The target is a CheY-like response regulator receiver domain protein from Alphaproteobacteria.

Target sequence: MSRTPRNNAAQHALGHVLVVEDDVILSLAIEAELLDAGARQVEICHTTDAALAALRRTRPDVIVLDVHLADRDDGWAIAELVSSVGPQPPQIIFSTGAPERIPPQVAELGAILEKPYDPRDLVRAIRTPARRGLLARLRKAAG

Starting minibinder: MRRRESARARRRRFEREFPRFLAYAKNMTPRVAFRVLRRLAEYTGISERQAREAYFELYRFLARQ

Structure prediction before any mutation:
């Protein structure tokens, strides 16, 4: 009888998730899976402007970002903004129907999930530790 | 004085979203699919009767998968 190692990685990896997605059904599906996976809070923004307002109020641990929102053609610019702010920027997951349209420099900022995807794959992508380890090493070097 | 969105308008909004919901629902667990449908009914503000009809349709849809 074997057991997987027990730790709190799921809570640390999820925490507060900001979901920027104008598709109502997808946003609700993502919310449901994140809460089931142990996110403390999920906030949904359907527009780039709502996302920017939310980022002024709160500091999420993770941003799930649709780069092609109806209100603006440059939704990926949010990723550049949040990556340059503070010592602990949020983990970024891009949610896109056209991953090849993301500028290469922006694509480096986070993991990419191509629509349509299973929201459970989103949870798995957030929990991938290699990306977090790199950020931690970079912060130690700077500080 | 209160003027609320008409039942016809709320129904039409739900009818736009429901087929898109079904396309996602076949890749969800049943528990998650019903939770999402509940949230969608809340979001659109449809009547209790329309919500019950939608829940029945989801049951039939999932049974055919």
């Amino acid at each position: 009888m074997s057991r997987t190692p027990r730790n709190n990685a799921a809570q640390h990896a999820l925490g507060h998730v900001l979901v920027v997605e104008d598709d109502v059904i997808l946003s609700l599906a993502i919310e449901a899976e994140l809460l089931d996976a142990g996110a403390r809070q999920v906030e949904i923004c359907h527009t780039t402007d709502a996302a920017l307002a939310a980022l002024r109020r709160t500091r999420p641990d993770v941003i799930v970002l649709d780069v092609h929102l109806a209100d603006r053609d440059d939704g990926w610019a949010i990723a550049e903004l949040v990556s340059s702010v503070g010592p602990q920027p949020p983990q970024i997951i891009f949610s896109t129907g056209a991953p090849e349209r993301i500028p290469p420099q922006v694509a480096e900022l986070g993991a990419i999930l191509e629509k349509p995807y299973d929201p459970r794959d989103l949870v798995r992508a957030i929990r991938t530790p290699a990306r977090r380890g790199l950020l931690a090493r970079l912060r130690k070097a700077a500080g | 004085m209160r003027r609320r969105e008409s039942a016809r308008a709320r129904r039409r909004r739900f009818e736009r979203e429901f087929p898109r919901f079904l396309a996602y629902a076949k890749n969800m667990t049943p528990r998650v699919a019903f939770r999402v449908l509940r949230r969608l009914a809340e979001y659109t503000g449809i009547s209790e009767r329309q919500a019950r009809e939608a829940y029945f349709e989801l049951y039939r849809f999932l049974a055919r998968q």

All structures and effects on binding described here come from computer predictions, not from measurements at the bench.

## Round 1: Proline at 24

What does Y24->P do in the binder's first helix? It is predicted to be severely damaging, so the starting design remains the baseline. The tyrosine rests against the target's I25 and L26, whereas the proline variant has no dependable binding pose. Proline removes the aromatic ring and tends to break helices, and either effect could be responsible.

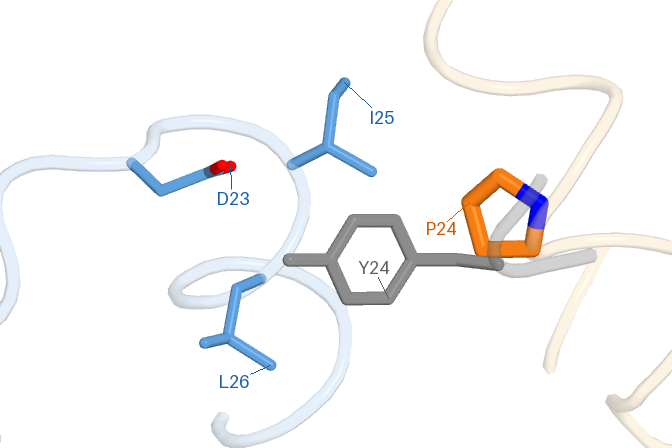
Y24->P, with the old side chain in gray, the new one in orange, and target residues D23, I25 and L26 in blue. Throughout, dashed lines are the polar contacts of just the one model drawn; a bond that most other predictions lack is treated as absent in the text.

## Round 2: Lysine at 35

How does R35->K fare in the second helix? Predicted binding is essentially unchanged, and the baseline keeps R35. Arginine lies against the target's A32, while lysine instead forms a salt bridge with the target's D36. The exchange seems to be roughly even.

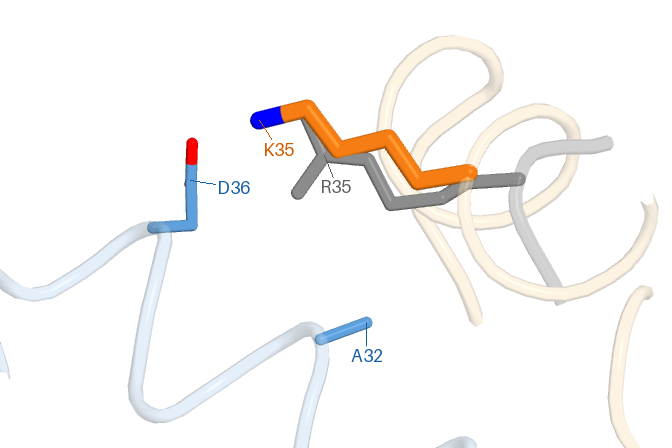
R35->K beside target residues A32 and D36.

## Round 3: Serine at 39

What about R39->S, one turn further along? This mutation is expected to hurt badly and is dropped. The arginine does double duty, pressing against the target's L28 and pairing its positive charge with the target's E31. Serine is short and neutral, so it probably does neither job, and the model can no longer place the binder reliably.

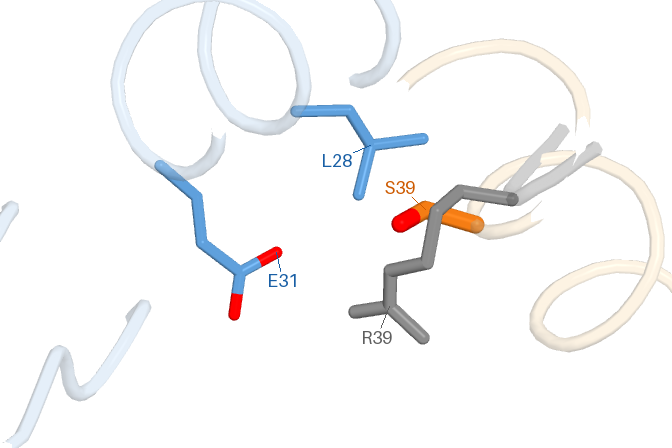
R39->S with the target's L28 and E31.

## Round 4: Aspartate at 15

Does E15->D in the first helix make a difference? It is predicted to be tolerated, with no real gain, so E15 stays. Neither side chain keeps in touch with the target, and the negative charge is preserved, which fits the neutral result.

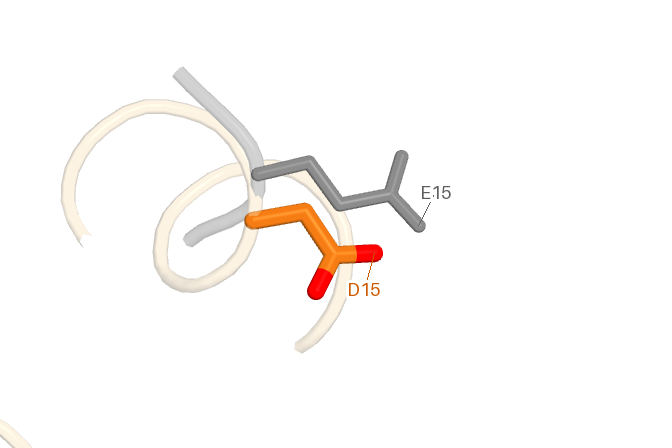
E15->D, with no target residue near enough to show.

## Round 5: Tryptophan at 21

What happens with F21->W in the first helix? Predicted binding is reduced, and the baseline stands. Phenylalanine meets the target's hydrophobic I25, but with tryptophan the binder's placement becomes uncertain. The larger double ring may be too bulky for this spot.

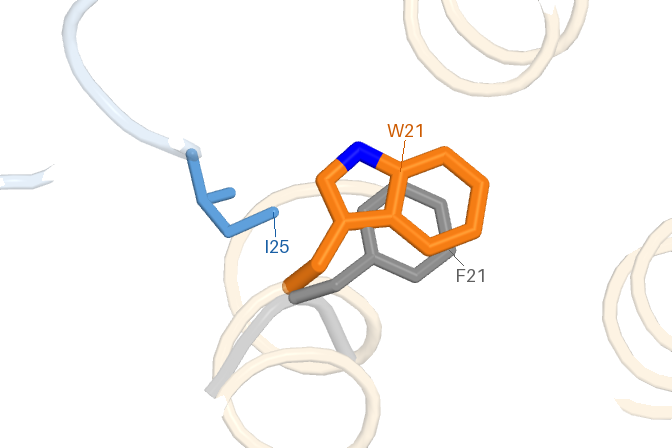
F21->W next to the target's I25.

## Round 6: Leucine at 21

And F21->L at the same position? It is predicted to be advantageous and becomes the new baseline. Leucine touches the target's I25 just as phenylalanine does, so the contacts alone do not explain the gain. A smaller, branched hydrophobic side chain may simply fit better than an aromatic ring, which would agree with the tryptophan result.

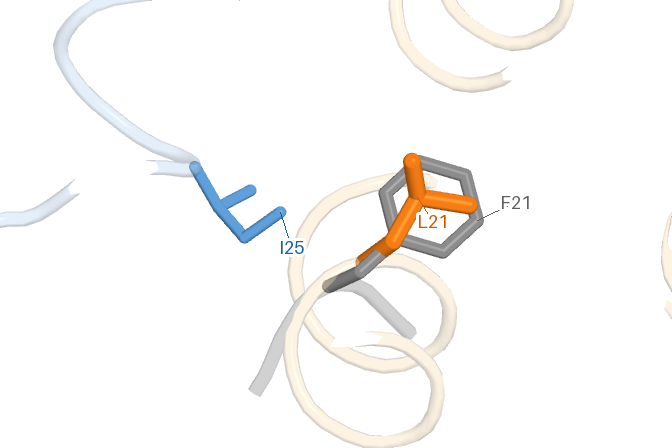
F21->L next to the target's I25.

## Round 7: Lysine at 21

What does L21->K do to the new baseline? Predicted binding is sharply reduced, and leucine is retained. In place of a binder with leucine seated on the target's I25, the model finds no convincing arrangement. Burying a charge against a hydrophobic side chain is costly, which likely accounts for the loss.

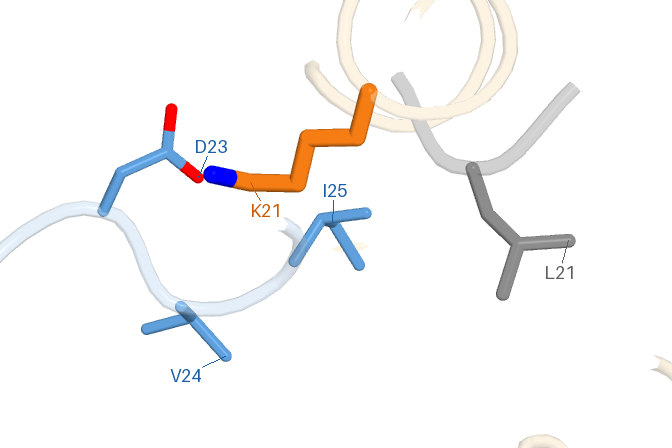
L21->K, laid onto the earlier design's pose, with target residues D23, V24 and I25.

## Round 8: Lysine at 24

How does the first helix respond to Y24->K? The mutation is predicted to be very damaging and is discarded. In the current baseline, the tyrosine hydrogen bonds to the target's D23 as well as covering its I25 and L26. Lysine could in principle pair with that aspartate, yet no trustworthy pose emerges. Since helix-friendly lysine fares badly just as proline does, the loss of the tyrosine itself looks like the common cause.

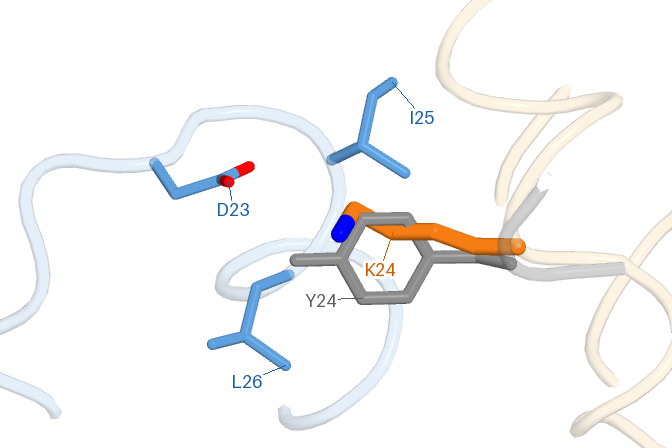
Y24->K near the target's D23, I25 and L26.

## Round 9: Arginine at 29, isoleucine at 43

What comes of combining T29->R, in the loop after the first helix, with Y43->I in the second helix? Predicted binding is improved, and both mutations enter the baseline.

Threonine only grazes the target's R120. Arginine forms salt bridges with the target's E33 and D36 and lies against R120, despite their shared positive charge. At binder position 43, tyrosine's contact with the target's V24 gives way to an isoleucine that just brushes V24 and L28. Elsewhere, the binder's R39 gains packing against the target's E31, while the binder's L40 loses its contact with the target's I25.

The new salt bridges are a tempting explanation, but neither mutation is tested alone, so the credit cannot be assigned.

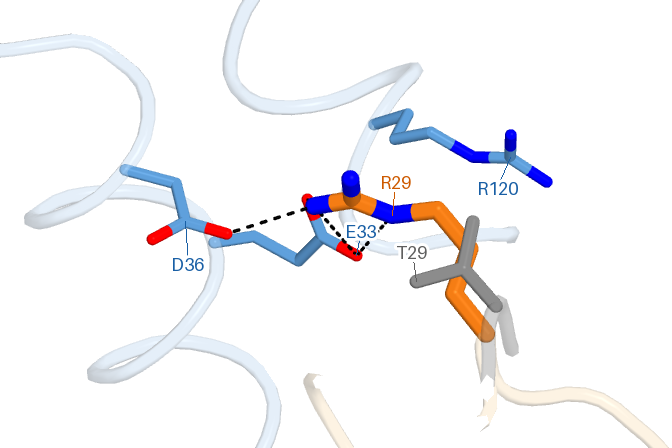
T29->R among target residues E33, D36 and R120.

## Round 10: Lysine at 40

What is the effect of L40->K in the second helix? It is expected to hurt a great deal, so L40 stays. Leucine sits against the target's L28, and with lysine the model cannot settle on a binding pose. As at binder position 21, the likely trouble is a charge placed on a hydrophobic part of the target.

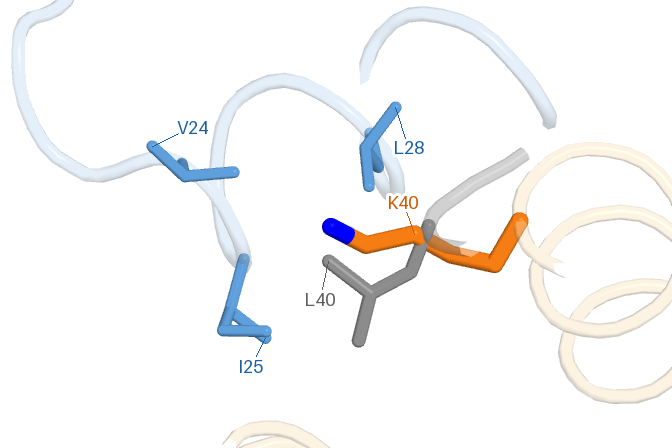
L40->K with the target's V24, I25 and L28.

## Round 11: Isoleucine at 32

Does V32->I, early in the second helix, change anything? It is expected to help and is carried forward. Valine touches the target's E33, while isoleucine, one carbon larger, also reaches the target's A32 and D36. The binder's R35 loses its own contact with A32 in this prediction, but the broader fit against the target's helix appears to outweigh that.

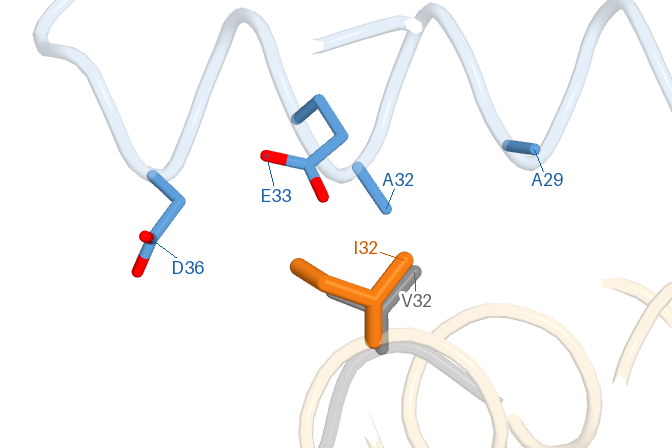
V32->I with target residues A29, A32, E33 and D36.

## Round 12: Lysine at 31

What about R31->K, right next door? This mutation is predicted to be advantageous and joins the baseline. Arginine and lysine each form a salt bridge with the target's D36, so the contacts offer no clear reason for the preference. The shorter lysine might match the distance better, but that is a guess.

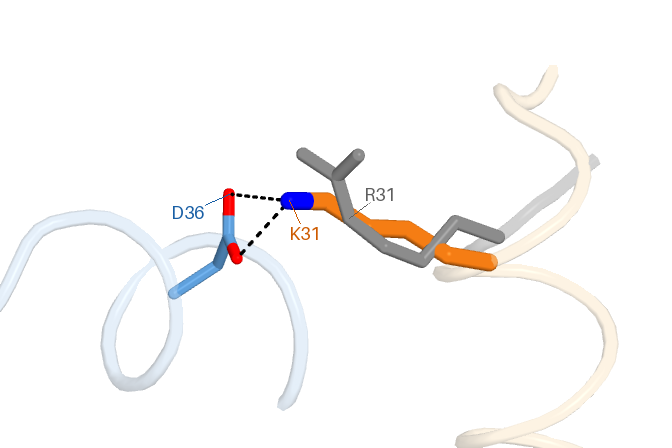
R31->K beside the target's D36.

## Round 13: Glutamate at 60

How does R60->E in the third helix turn out? Predicted binding is reduced, and R60 is kept. Neither residue makes lasting contact with the target, so the interface does not explain the result. The charge reversal could affect the binder's own fold or its longer-range attraction to an acidic surface.

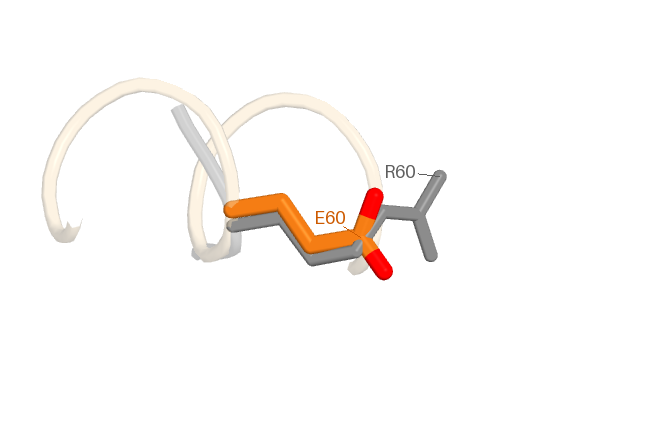
R60->E, with no target residue close enough to draw.

## Round 14: Arginine at 17

What does the opposite reversal, E17->R, do in the first helix? It is predicted to be highly damaging, and the baseline is left as it is. The glutamate leans on the target's V24, whereas arginine has no steady partner on the target. That lost contact may be only part of such a large drop. This helix is already rich in arginine, and another positive charge might unsettle it.

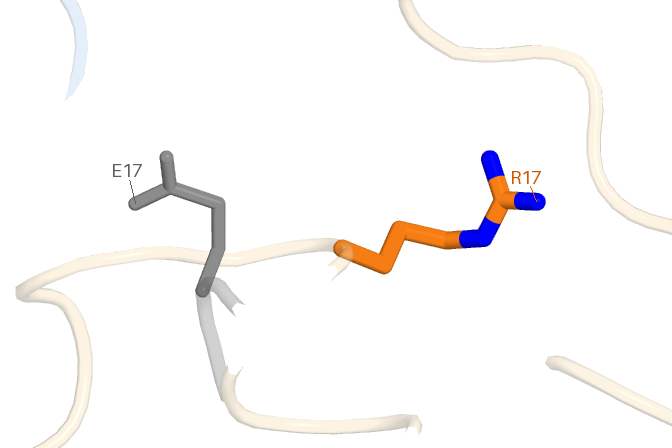
E17->R, with the old binder laid onto the new pose and no target residue near enough to show.

## Round 15: Tyrosine at 40

How does the second helix take L40->Y? Predicted binding is greatly reduced, so the leucine remains. In this baseline it touches the target's I25 and L28, and tyrosine keeps those contacts while adding the target's V24. The binder's I43 also comes to rest on L28, but its E17 loses hold of V24.

More contact evidently need not mean a better fit. The bulky ring with its polar hydroxyl may distort the packing, and together with the lysine result this suggests a site suited to a moderately sized, nonpolar side chain.

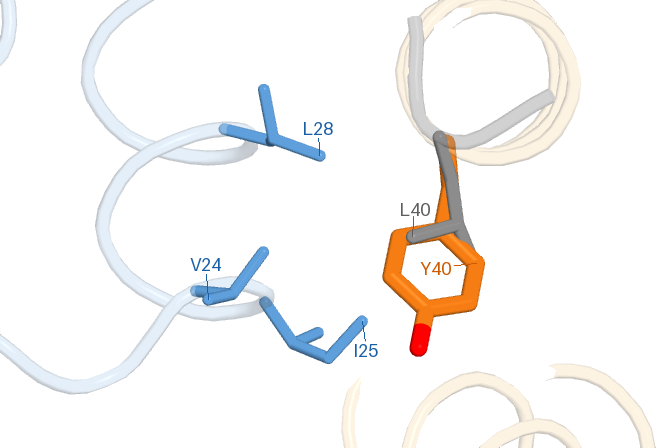
L40->Y with target residues V24, I25 and L28.

## Round 16: Valine at 13

What follows from R13->V in the first helix? Predicted binding is about unchanged, and the mutation is not adopted. Neither arginine nor valine engages the target consistently, which is probably why a big change in chemistry matters so little.

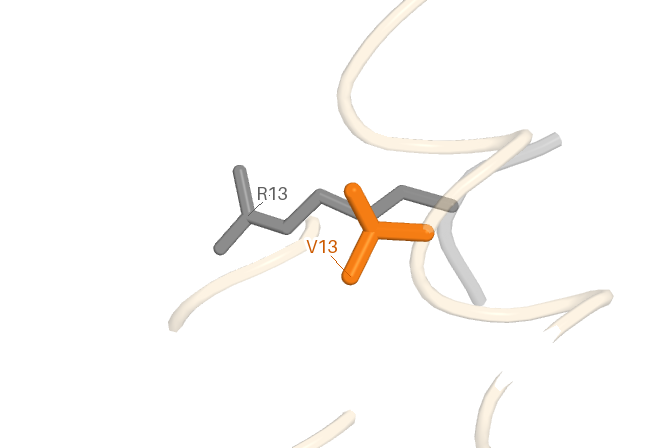
R13->V, with no target residue within drawing range.

## Round 17: Lysine at 20

And R20->K, further along that helix? It is predicted to be tolerated but no better, so the baseline keeps R20. Arginine forms a salt bridge with the target's D23, while lysine instead lies against the target's I25. That salt bridge appears replaceable, at least by a similar side chain that finds another contact.

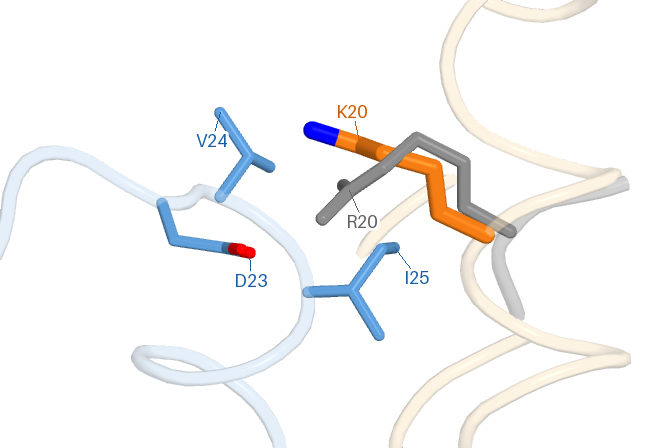
R20->K near the target's D23, V24 and I25.

## The final design

The best design carries F21->L, T29->R, R31->K, V32->I and Y43->I. Its predicted binding is greatly improved over the start, and the model is confident about its interface.

Final sequence: MRRRESARARRRRFEREFPRLLAYAKNMRPKIAFRVLRRLAEITGISERQAREAYFELYRFLARQ

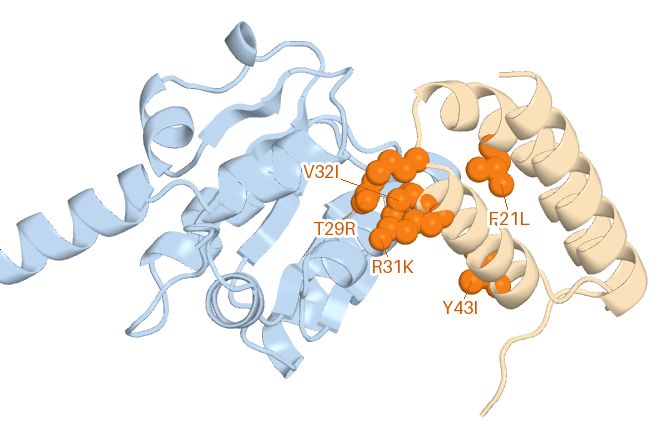
The whole final complex, with the target in pale blue, the binder in pale orange, and side chains that differ from the start as orange spheres.

## What this target wants

The predictions favor a binder that covers the target's hydrophobic V24, I25 and L28 with well-sized side chains. Leucine is the best residue tried at binder positions 21 and 40, and the binder's V36 adds packing on the target's L28 and A29. Binder Y24 and R39 each combine packing with a polar interaction, to the target's D23 and E31 respectively, and both look worth preserving. So does binder E17, which rests on the target's V24.

Near the target's acidic E33 and D36, the favored design places positive side chains at binder positions 29, 31 and 35, with lysine preferred at 31 and isoleucine preferred to valine at 32. The support for binder R29 comes only in combination with I43. Arginine and lysine do about equally well at binder positions 20 and 35, and positions 13 and 15 accept the mutations tried.

On the binder, the predictions argue against lysine or bulky rings at 21 and 40, proline or lysine at 24, and shrinking R39 to serine. They also disfavor reversing the charge at 17 or at 60, even though position 60 has no steady contact with the target.